The target is a PadR family transcriptional regulator from Thermoprotei.

Target sequence: MRINILKLFVLLLIDYYSPHGYELMKKISDLTNNILKPGPGTIYPLLFLLEKQGLIRKIVDNGRKRYCLTDLGRKFLYSNLDRLKKMIEELNRIIEIELKRKEIYGSDRGN

Starting minibinder sequence: MTEKEFIEKMKEWFKLVEEYDKNPSEETNEKIDKVMDELAPYLNEDELDILIAFTYIRLYEDGLIDEIPEEKEEAYEKLKEKFEKVLENQ

Computed backbone of the complex, before any changes:
Amino acid sequence: MRINILKLFVLLLIDYYSPHGYELMKKISDLTNNILKPGPGTIYPLLFLLEKQGLIRKIVDNGRKRYCLTDLGRKFLYSNLDRLKKMIEELNRIIEIELKRKEIYGSDRGN
Amino acid sequence: MTEKEFIEKMKEWFKLVEEYDKNPSEETNEKIDKVMDELAPYLNEDELDILIAFTYIRLYEDGLIDEIPEEKEEAYEKLKEKFEKVLENQ
């Protein structure tokens, strides 16, 4: 996995959920079925990097920090959504083929 | 904050991250977030990228990737050396 993909995924989840940092960590783990389990040592430096790049900003709500995209952050995310969608569609196509292969393998073993 | 104070705060941050890895808790997460807030005004983007590179090491240790990119491992070691040199020049 590369940092550019995590960056794009985090921006997507921030735009969708407007999460706190701890909530963002849990959302990533839950949505990926624990394939990606970034800890606070990953999430907090990434959030500050995105903030310094002007892509996200903090909202303080009842003493808690939440994150949202800036206009620049939305432009960055939206200019990459089609590429992300195409990547996911291609991966899904490959996974569907592998799932069919798995079923054939299971049937040949006398299931 | 002074260079010495910054380095000691960075060491505290890394220690808290290691503590979280061994025994995850929301309390330890909150401490890491707070120390990051204190450090962030003094970090540039290169230093933040180095901290993110540290996370590739942890992803490898957690089995999420098969290898650590060589450039990320080198960046982390350079950051550690920089902190050690600052403490020697006290």

All structures and binding effects described here were computed rather than measured.

The first mutant combined two substitutions in the binder, N29→D and E47→D. N29, in helix 2, lay against target Y22 and Y44 and hydrogen bonded to Y44, while E47, in helix 3, had no lasting contact. The pair was predicted to be neutral, and the starting design remained the running best. D29 kept the packing and the hydrogen bond, probably because aspartate closely matches asparagine in shape and also accepts hydrogen bonds.

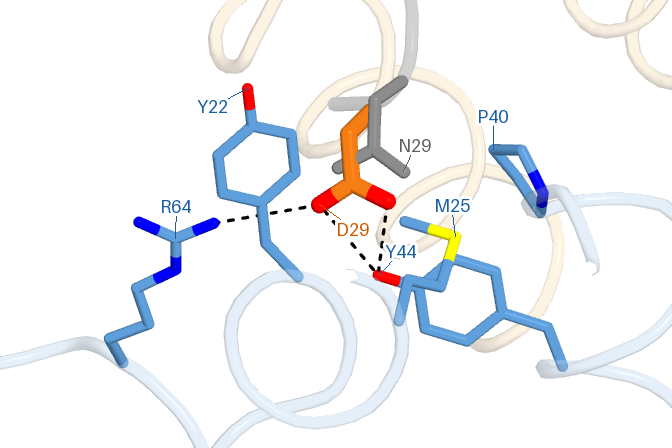
Binder N29→D near target Y22 and Y44, with the old side chain in gray, the new one in orange and target residues in blue. Dashes in these pictures mark polar contacts in a single prediction; a bond that most other predictions lack is treated as absent in the text.

W13→K replaced a tryptophan in binder helix 1 that covered target G41 and P45. This substitution was predicted to weaken binding, and the mutant could not be placed reliably on the target. Glycine and proline offer a shallow surface that probably suits a broad ring better than a flexible, charged chain.

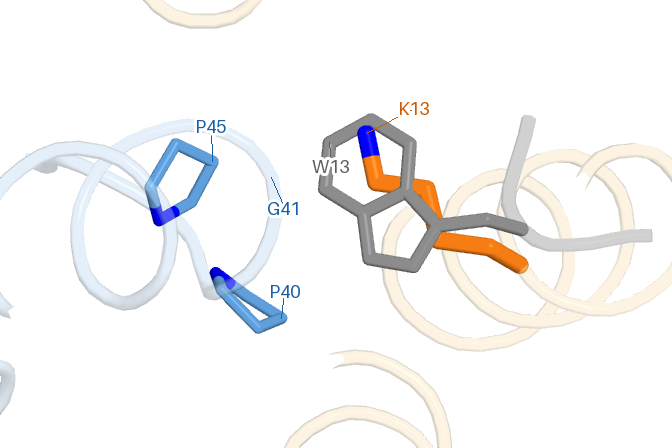
Binder W13→K near target P40, G41 and P45.

N29→Y was paired with R58→H, exchanging the binder's hydrogen-bonding partner for target Y44 and a helix 3 arginine that only grazed target G41 and T42. The mutant came out behind in the prediction, with no dependable binding geometry. Tyrosine may have been too bulky beside the target's own tyrosines, although the histidine could equally have been responsible.

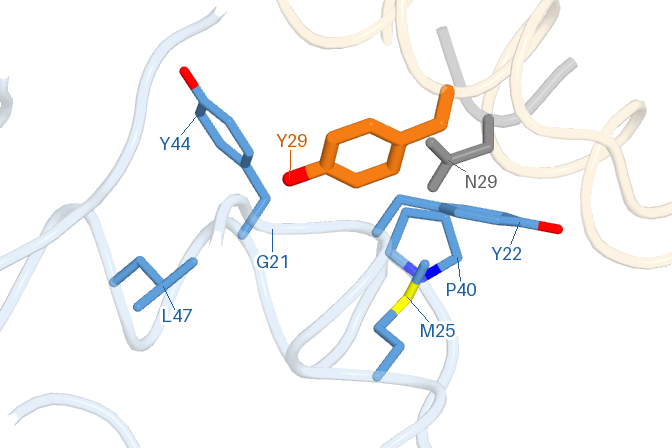
Binder N29→Y near target Y22, M25 and Y44.

The next mutant carried Y20→L and R58→K. Y20, in binder helix 1, rested on target P40, and R58 lay at the margin of target G41 and T42. Binding was predicted to weaken greatly, and the arrangement of the complex became uncertain. Aromatic rings stack well on proline, so losing Y20 was a plausible cause, but its effect could not be separated from that of R58→K.

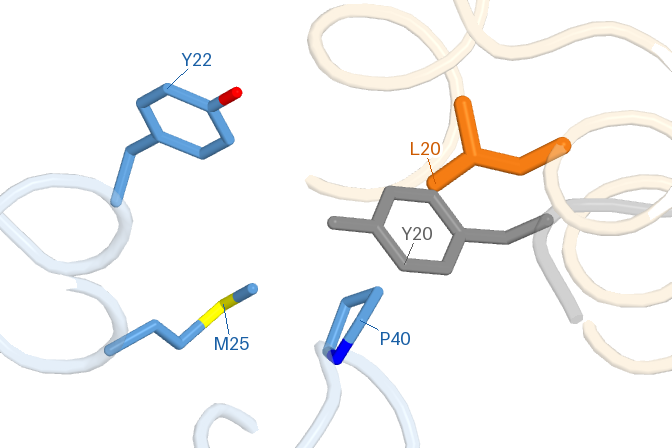
Binder Y20→L, laid onto the earlier design's pose, near target Y22, M25 and P40.

D37→E lengthened an acidic side chain in binder helix 2 that formed salt bridges with target K58 and K65. The substitution was predicted to be neutral and was not retained. E37 preserved both bridges and added packing against target F48 and K65. The flexible lysines could apparently accommodate either length of acid.

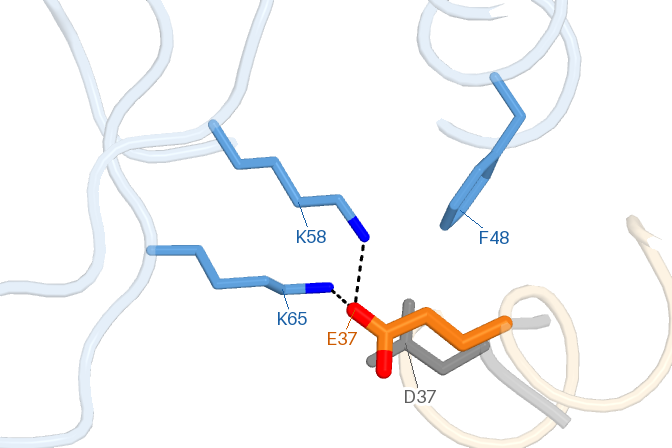
Binder D37→E near target F48, K58 and K65.

P41→K removed a proline from binder helix 2 that had no persistent contact with the target. This mutant was predicted to strengthen binding and became the running best. K41 also stayed clear of the target, but binder L51 now met target F48, T55 met P45, and R58 hydrogen bonded to the backbone of G41. Proline restricts the backbone and cannot donate a helical hydrogen bond, so its removal may have let the neighboring helix settle differently.

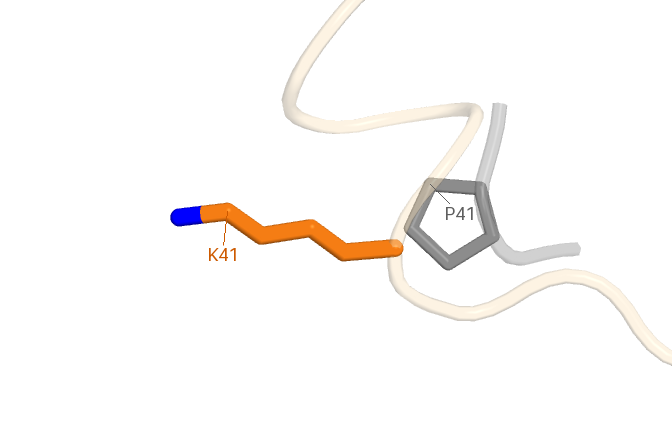
Binder P41→K, with no target residue near enough to be drawn.

On this new background, D37→V put a small nonpolar residue in place of the aspartate that bridged to target K58 and K65. It was predicted to be strongly deleterious. V37 touched target F48, but the salt bridges vanished and the binder shifted. Binder L43 and L51 left F48, while new contacts formed around target P45 and L49. Since glutamate had been tolerated, negative charge was probably what this position required.

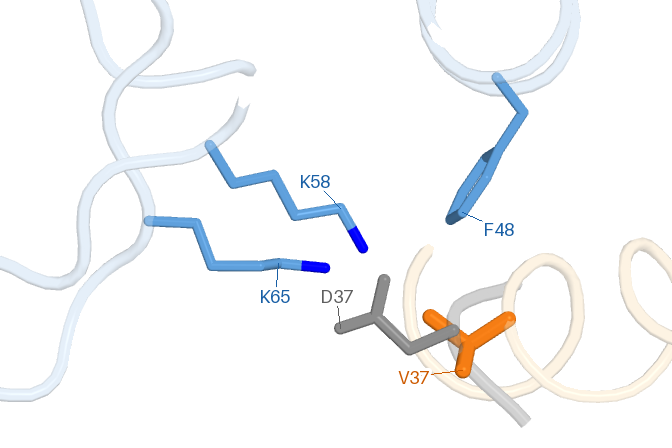
Binder D37→V near target F48, K58 and K65.

D37→L was then combined with L64→V. Besides the acid facing target K58 and K65, this changed a binder loop leucine that nestled against target L6 and L36. The mutant came out far behind in the prediction and had no well-defined position on the target. Loss of the charge at 37 could have sufficed, so the cost of shortening L64 remained unknown.

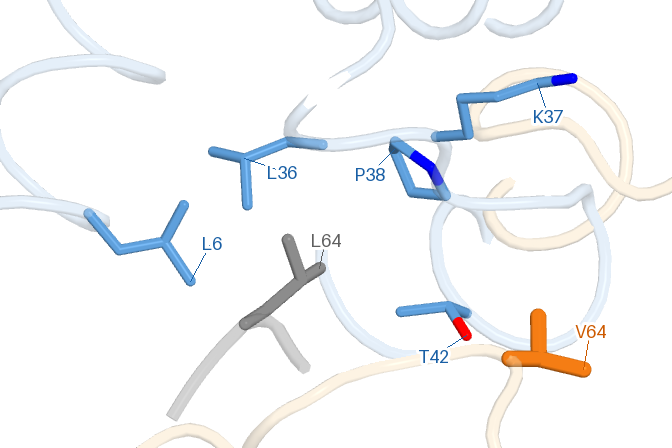
Binder L64→V, laid onto the earlier design's pose, near target L6, L36 and P38.

Another mutant joined D33→V with R58→N. D33, in binder helix 2, leaned on target Y44 and formed a salt bridge with K65, while R58 bonded to the backbone of target G41. Together the substitutions were expected to hurt binding. N58 retained the backbone bond and V33 still touched Y44, but the K65 bridge was gone. Binder E30 also lost its bridge to target R64, although E67 gained one to R2. Weaker charge pairing along helix 2 was a likely explanation.

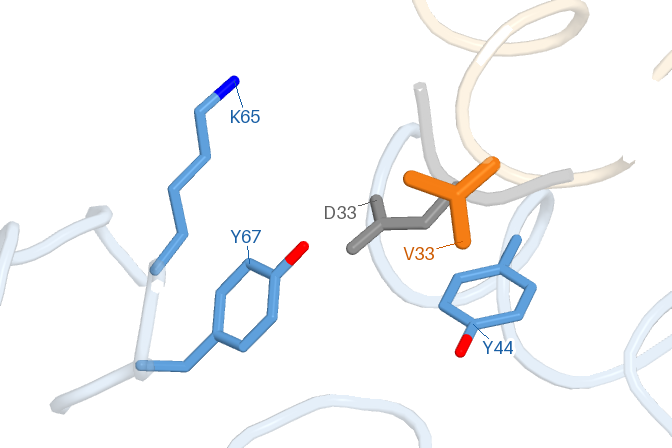
Binder D33→V near target Y44, K65 and Y67.

E26→D and L59→F altered two different helices of the binder. E26, in helix 2, packed against target Y22 and paired with R64, and L59, in helix 3, touched target T42. The prediction put this mutant behind the running best. The shorter D26 lost hold of both partners. F59 reached farther, to target L46 and L49, but the bridge from binder E30 to target R64 and the bond from binder R58 to target G41 disappeared. The added nonpolar contact evidently did not offset these losses.

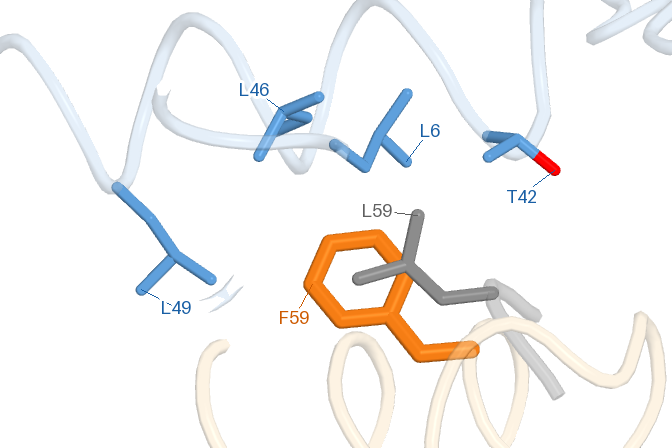
Binder L59→F near target L6, T42, L46 and L49.

I32→V and L59→M were modest exchanges of nonpolar residues, the first in binder helix 2 against target P40 and the second against target T42. They were predicted to weaken binding. Both new residues kept those partners, and binder Y20 gained contact with target M25, but binder R58 again lost its bond to G41. That loss accompanied both replacements of L59, suggesting that leucine helped position helix 3, though a looser fit of valine on P40 may also have contributed.

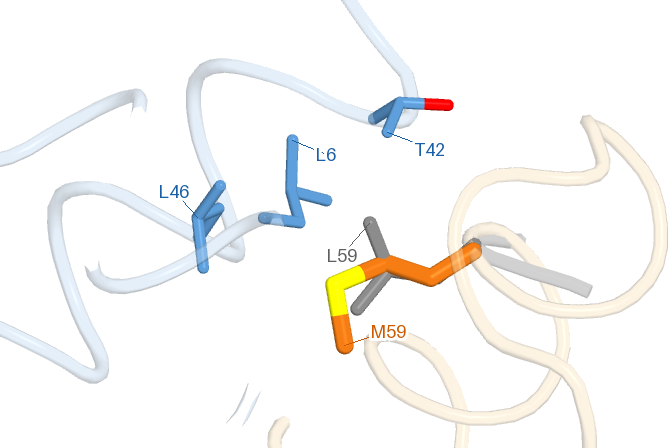
Binder L59→M near target L6, T42 and L46.

T55→V and R58→N both fell in binder helix 3, where T55 lay against target P45 and L49 and R58 bonded to the G41 backbone. This combination was predicted to be deleterious. V55 kept the threonine's contacts, whereas N58 touched target T42 and made no bond to G41. Binder L48 also parted from target K52. Asparagine had managed the backbone bond in an earlier mutant, so its shorter reach may have made that bond sensitive to the surroundings.

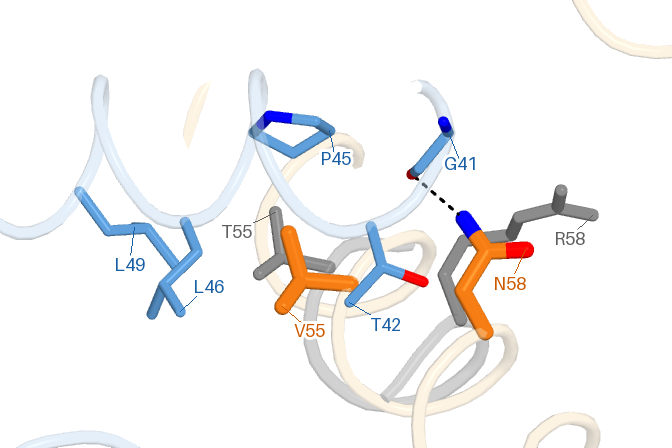
Binder T55→V and R58→N near target G41, T42, P45 and L49.

M36→F and L51→A enlarged one binder side chain and trimmed another. M36, in helix 2, spanned target Y44 and F48, and L51, in helix 3, also pressed against F48. The pair was expected to hurt binding. F36 kept the methionine's partners and added target P45, but A51 no longer reached the target. The larger ring may have failed to make up for the missing leucine, or may itself have fitted less well.

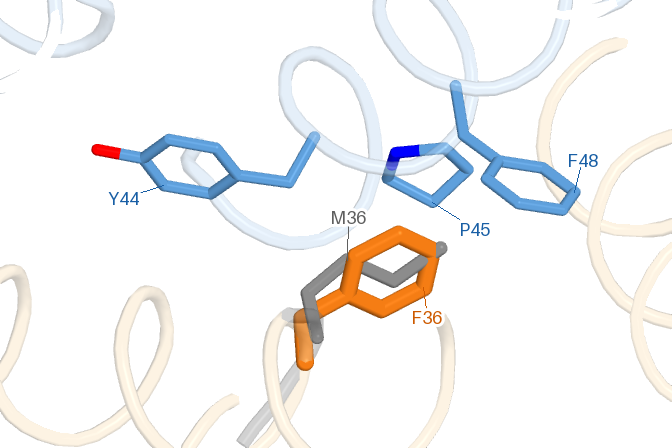
Binder M36→F near target Y44, P45 and F48.

N29→K and R58→D changed the binder residues that hydrogen bonded to target Y44 and to the G41 backbone, respectively. The mutant was predicted to weaken binding severely, and no trustworthy model of the complex emerged. Aspartate cannot donate a side-chain hydrogen bond as arginine does, and lysine at 29 would bring positive charge toward a lysine- and arginine-rich part of the target. Either could have been costly.

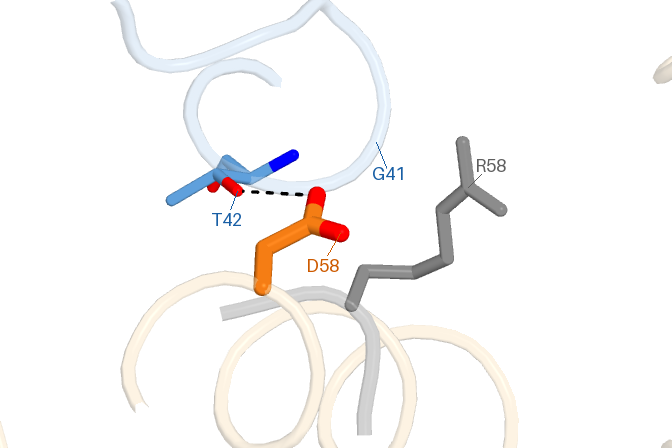
Binder R58→D near target G41 and T42.

I32→H, made alone, replaced the binder isoleucine that sat on target P40. It came out far behind in the prediction, leaving the binder without a credible placement. A rigid, polar ring was probably a poor match for a site that had held a compact hydrocarbon side chain.

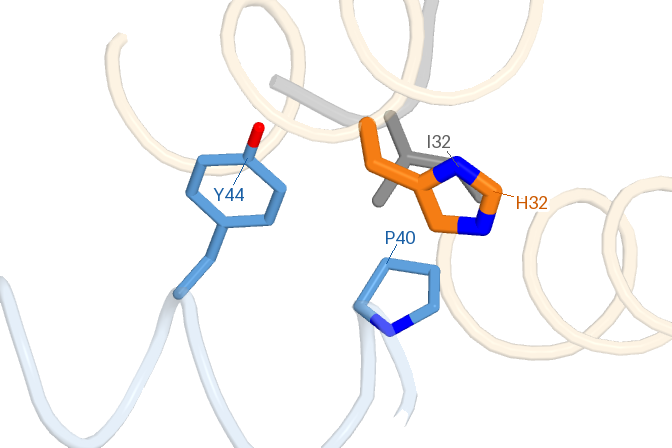
Binder I32→H near target P40 and Y44.

Y42→D and D62→E were introduced together. Y42, in a binder loop, had no regular contact with the target, while D62, in helix 3, touched and hydrogen bonded to target T42. The pair was predicted to be strongly beneficial and became the running best, with K41 retained. D42 stayed off the target, and E62 kept the packing on T42 without the hydrogen bond. Elsewhere, binder I52 met target F48, Y56 met L49, and E67 formed a salt bridge with R2. The local contacts did not explain the gain, which may have reflected better seating of helix 3, and neither substitution could be credited alone.

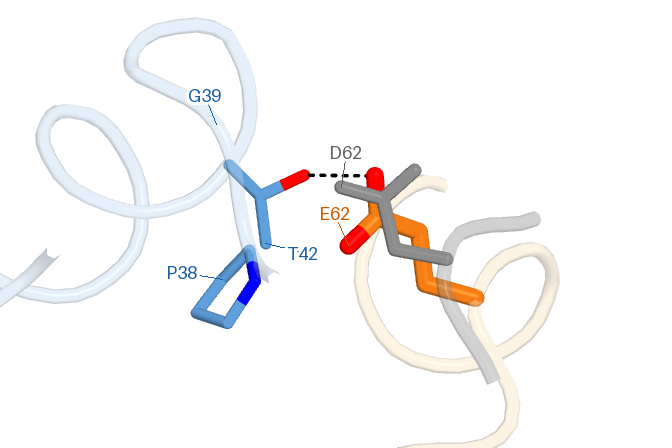
Binder D62→E near target P38, G39 and T42.

To this background were added E26→V and K78→R. Binder E26 lay against target Y22 and bridged to R64, whereas K78, in helix 4, made no sustained contact. The mutant was expected to help binding and took over as the running best. V26 kept the contact with Y22 but gave up the bridge, R78 remained off the target, and the bridge from binder E67 to target R2 was lost. Set beside the aspartate mutant, which had lost both partners at 26, this suggested that packing on Y22 mattered more than charge, although neither substitution at 26 was tested alone.

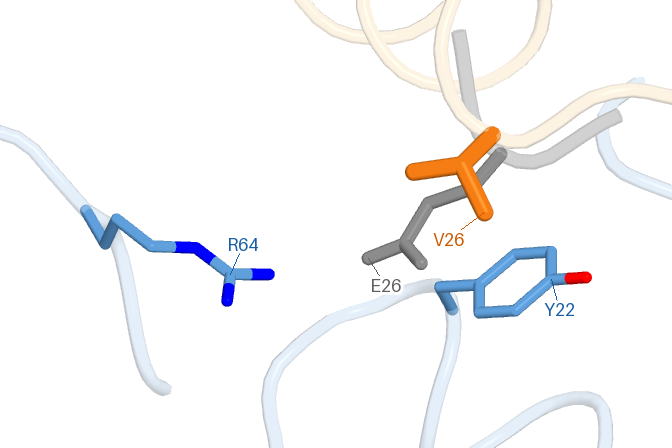
Binder E26→V near target Y22 and R64.

I32→T placed a smaller, hydroxyl-bearing side chain where the binder's isoleucine met target P40. The substitution was predicted to be deleterious. T32 still touched P40, but binder M36 lost contact with target F48, Y56 with I3, and I65 with L6. Together with the valine and histidine mutants, this implied that the size and nonpolar shape of isoleucine helped align the wider interface.

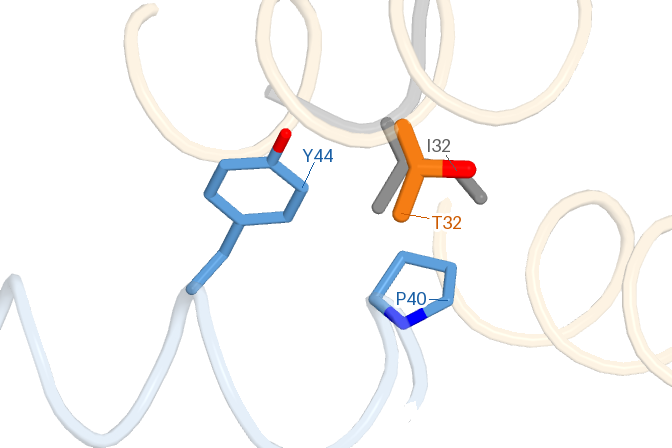
Binder I32→T near target P40 and Y44.

W13→K was revisited with E47→Q, changing the binder tryptophan over target G41 and P45 and a glutamate with no stable contact. This mutant was predicted to weaken binding greatly. K13 only brushed P45, and Q47 stayed away from the target. Binder I52 left target F48, I65 left L6, and R58 lost its bond to G41. Because W13→K alone had also been predicted to hurt, loss of the ring was the likelier cause.

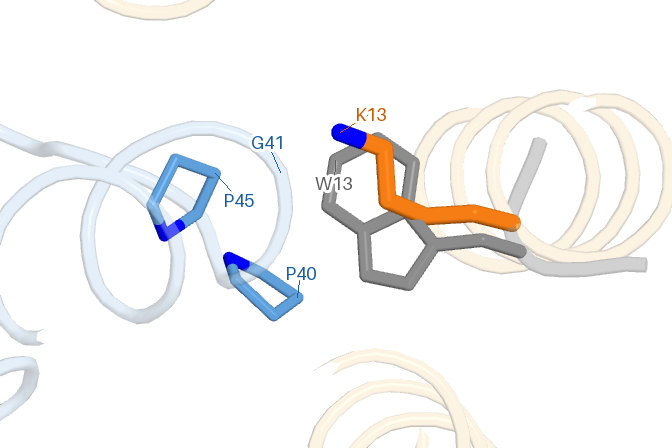
Binder W13→K near target P40, G41 and P45.

The best design overall carried E26→V, P41→K, Y42→D, D62→E and K78→R. It came out far ahead of the starting design in the prediction, and its interface was modelled with confidence.

Final minibinder sequence: MTEKEFIEKMKEWFKLVEEYDKNPSVETNEKIDKVMDELAKDLNEDELDILIAFTYIRLYEEGLIDEIPEEKEEAYERLKEKFEKVLENQ

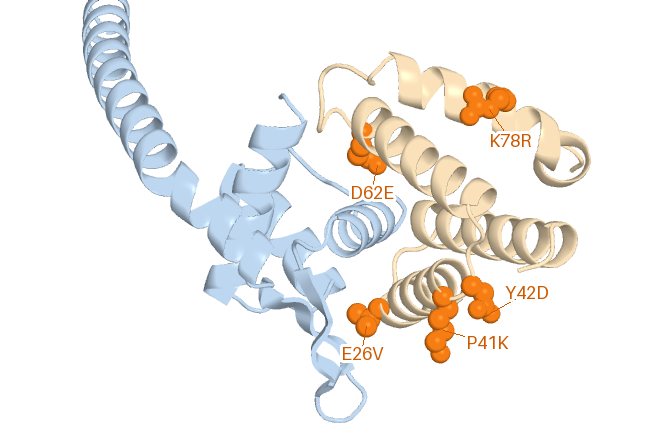
The whole final complex, with the target in pale blue, the binder in pale orange and side chains that differ from the start as orange spheres.

For this target, the predictions favored close coverage of P40, G41 and P45 by a binder with tryptophan at 13, isoleucine at 32 and, less certainly, tyrosine at 20. Target K58 and K65 called for an acid at binder position 37, either aspartate or glutamate, probably supported by D33. Target Y44 suited a small hydrogen-bonding residue at 29, while Y22 accepted valine at 26. Nonpolar binder residues, including M36, L48, L51 and I52, surrounded target F48, and Y56, L59 and I65 covered the patch formed by target I3, L6, L46 and L49. Binder R58 bonded to the G41 backbone, though its contribution was never isolated. Off the interface, lysine was preferred to proline at binder position 41.

The predictions argued against lysine at binder position 13, smaller or polar residues at 32, and nonpolar residues at 37. Mutants with bulkier rings at 36 or 59 also fell behind in the prediction despite their added contacts, although each carried a second substitution.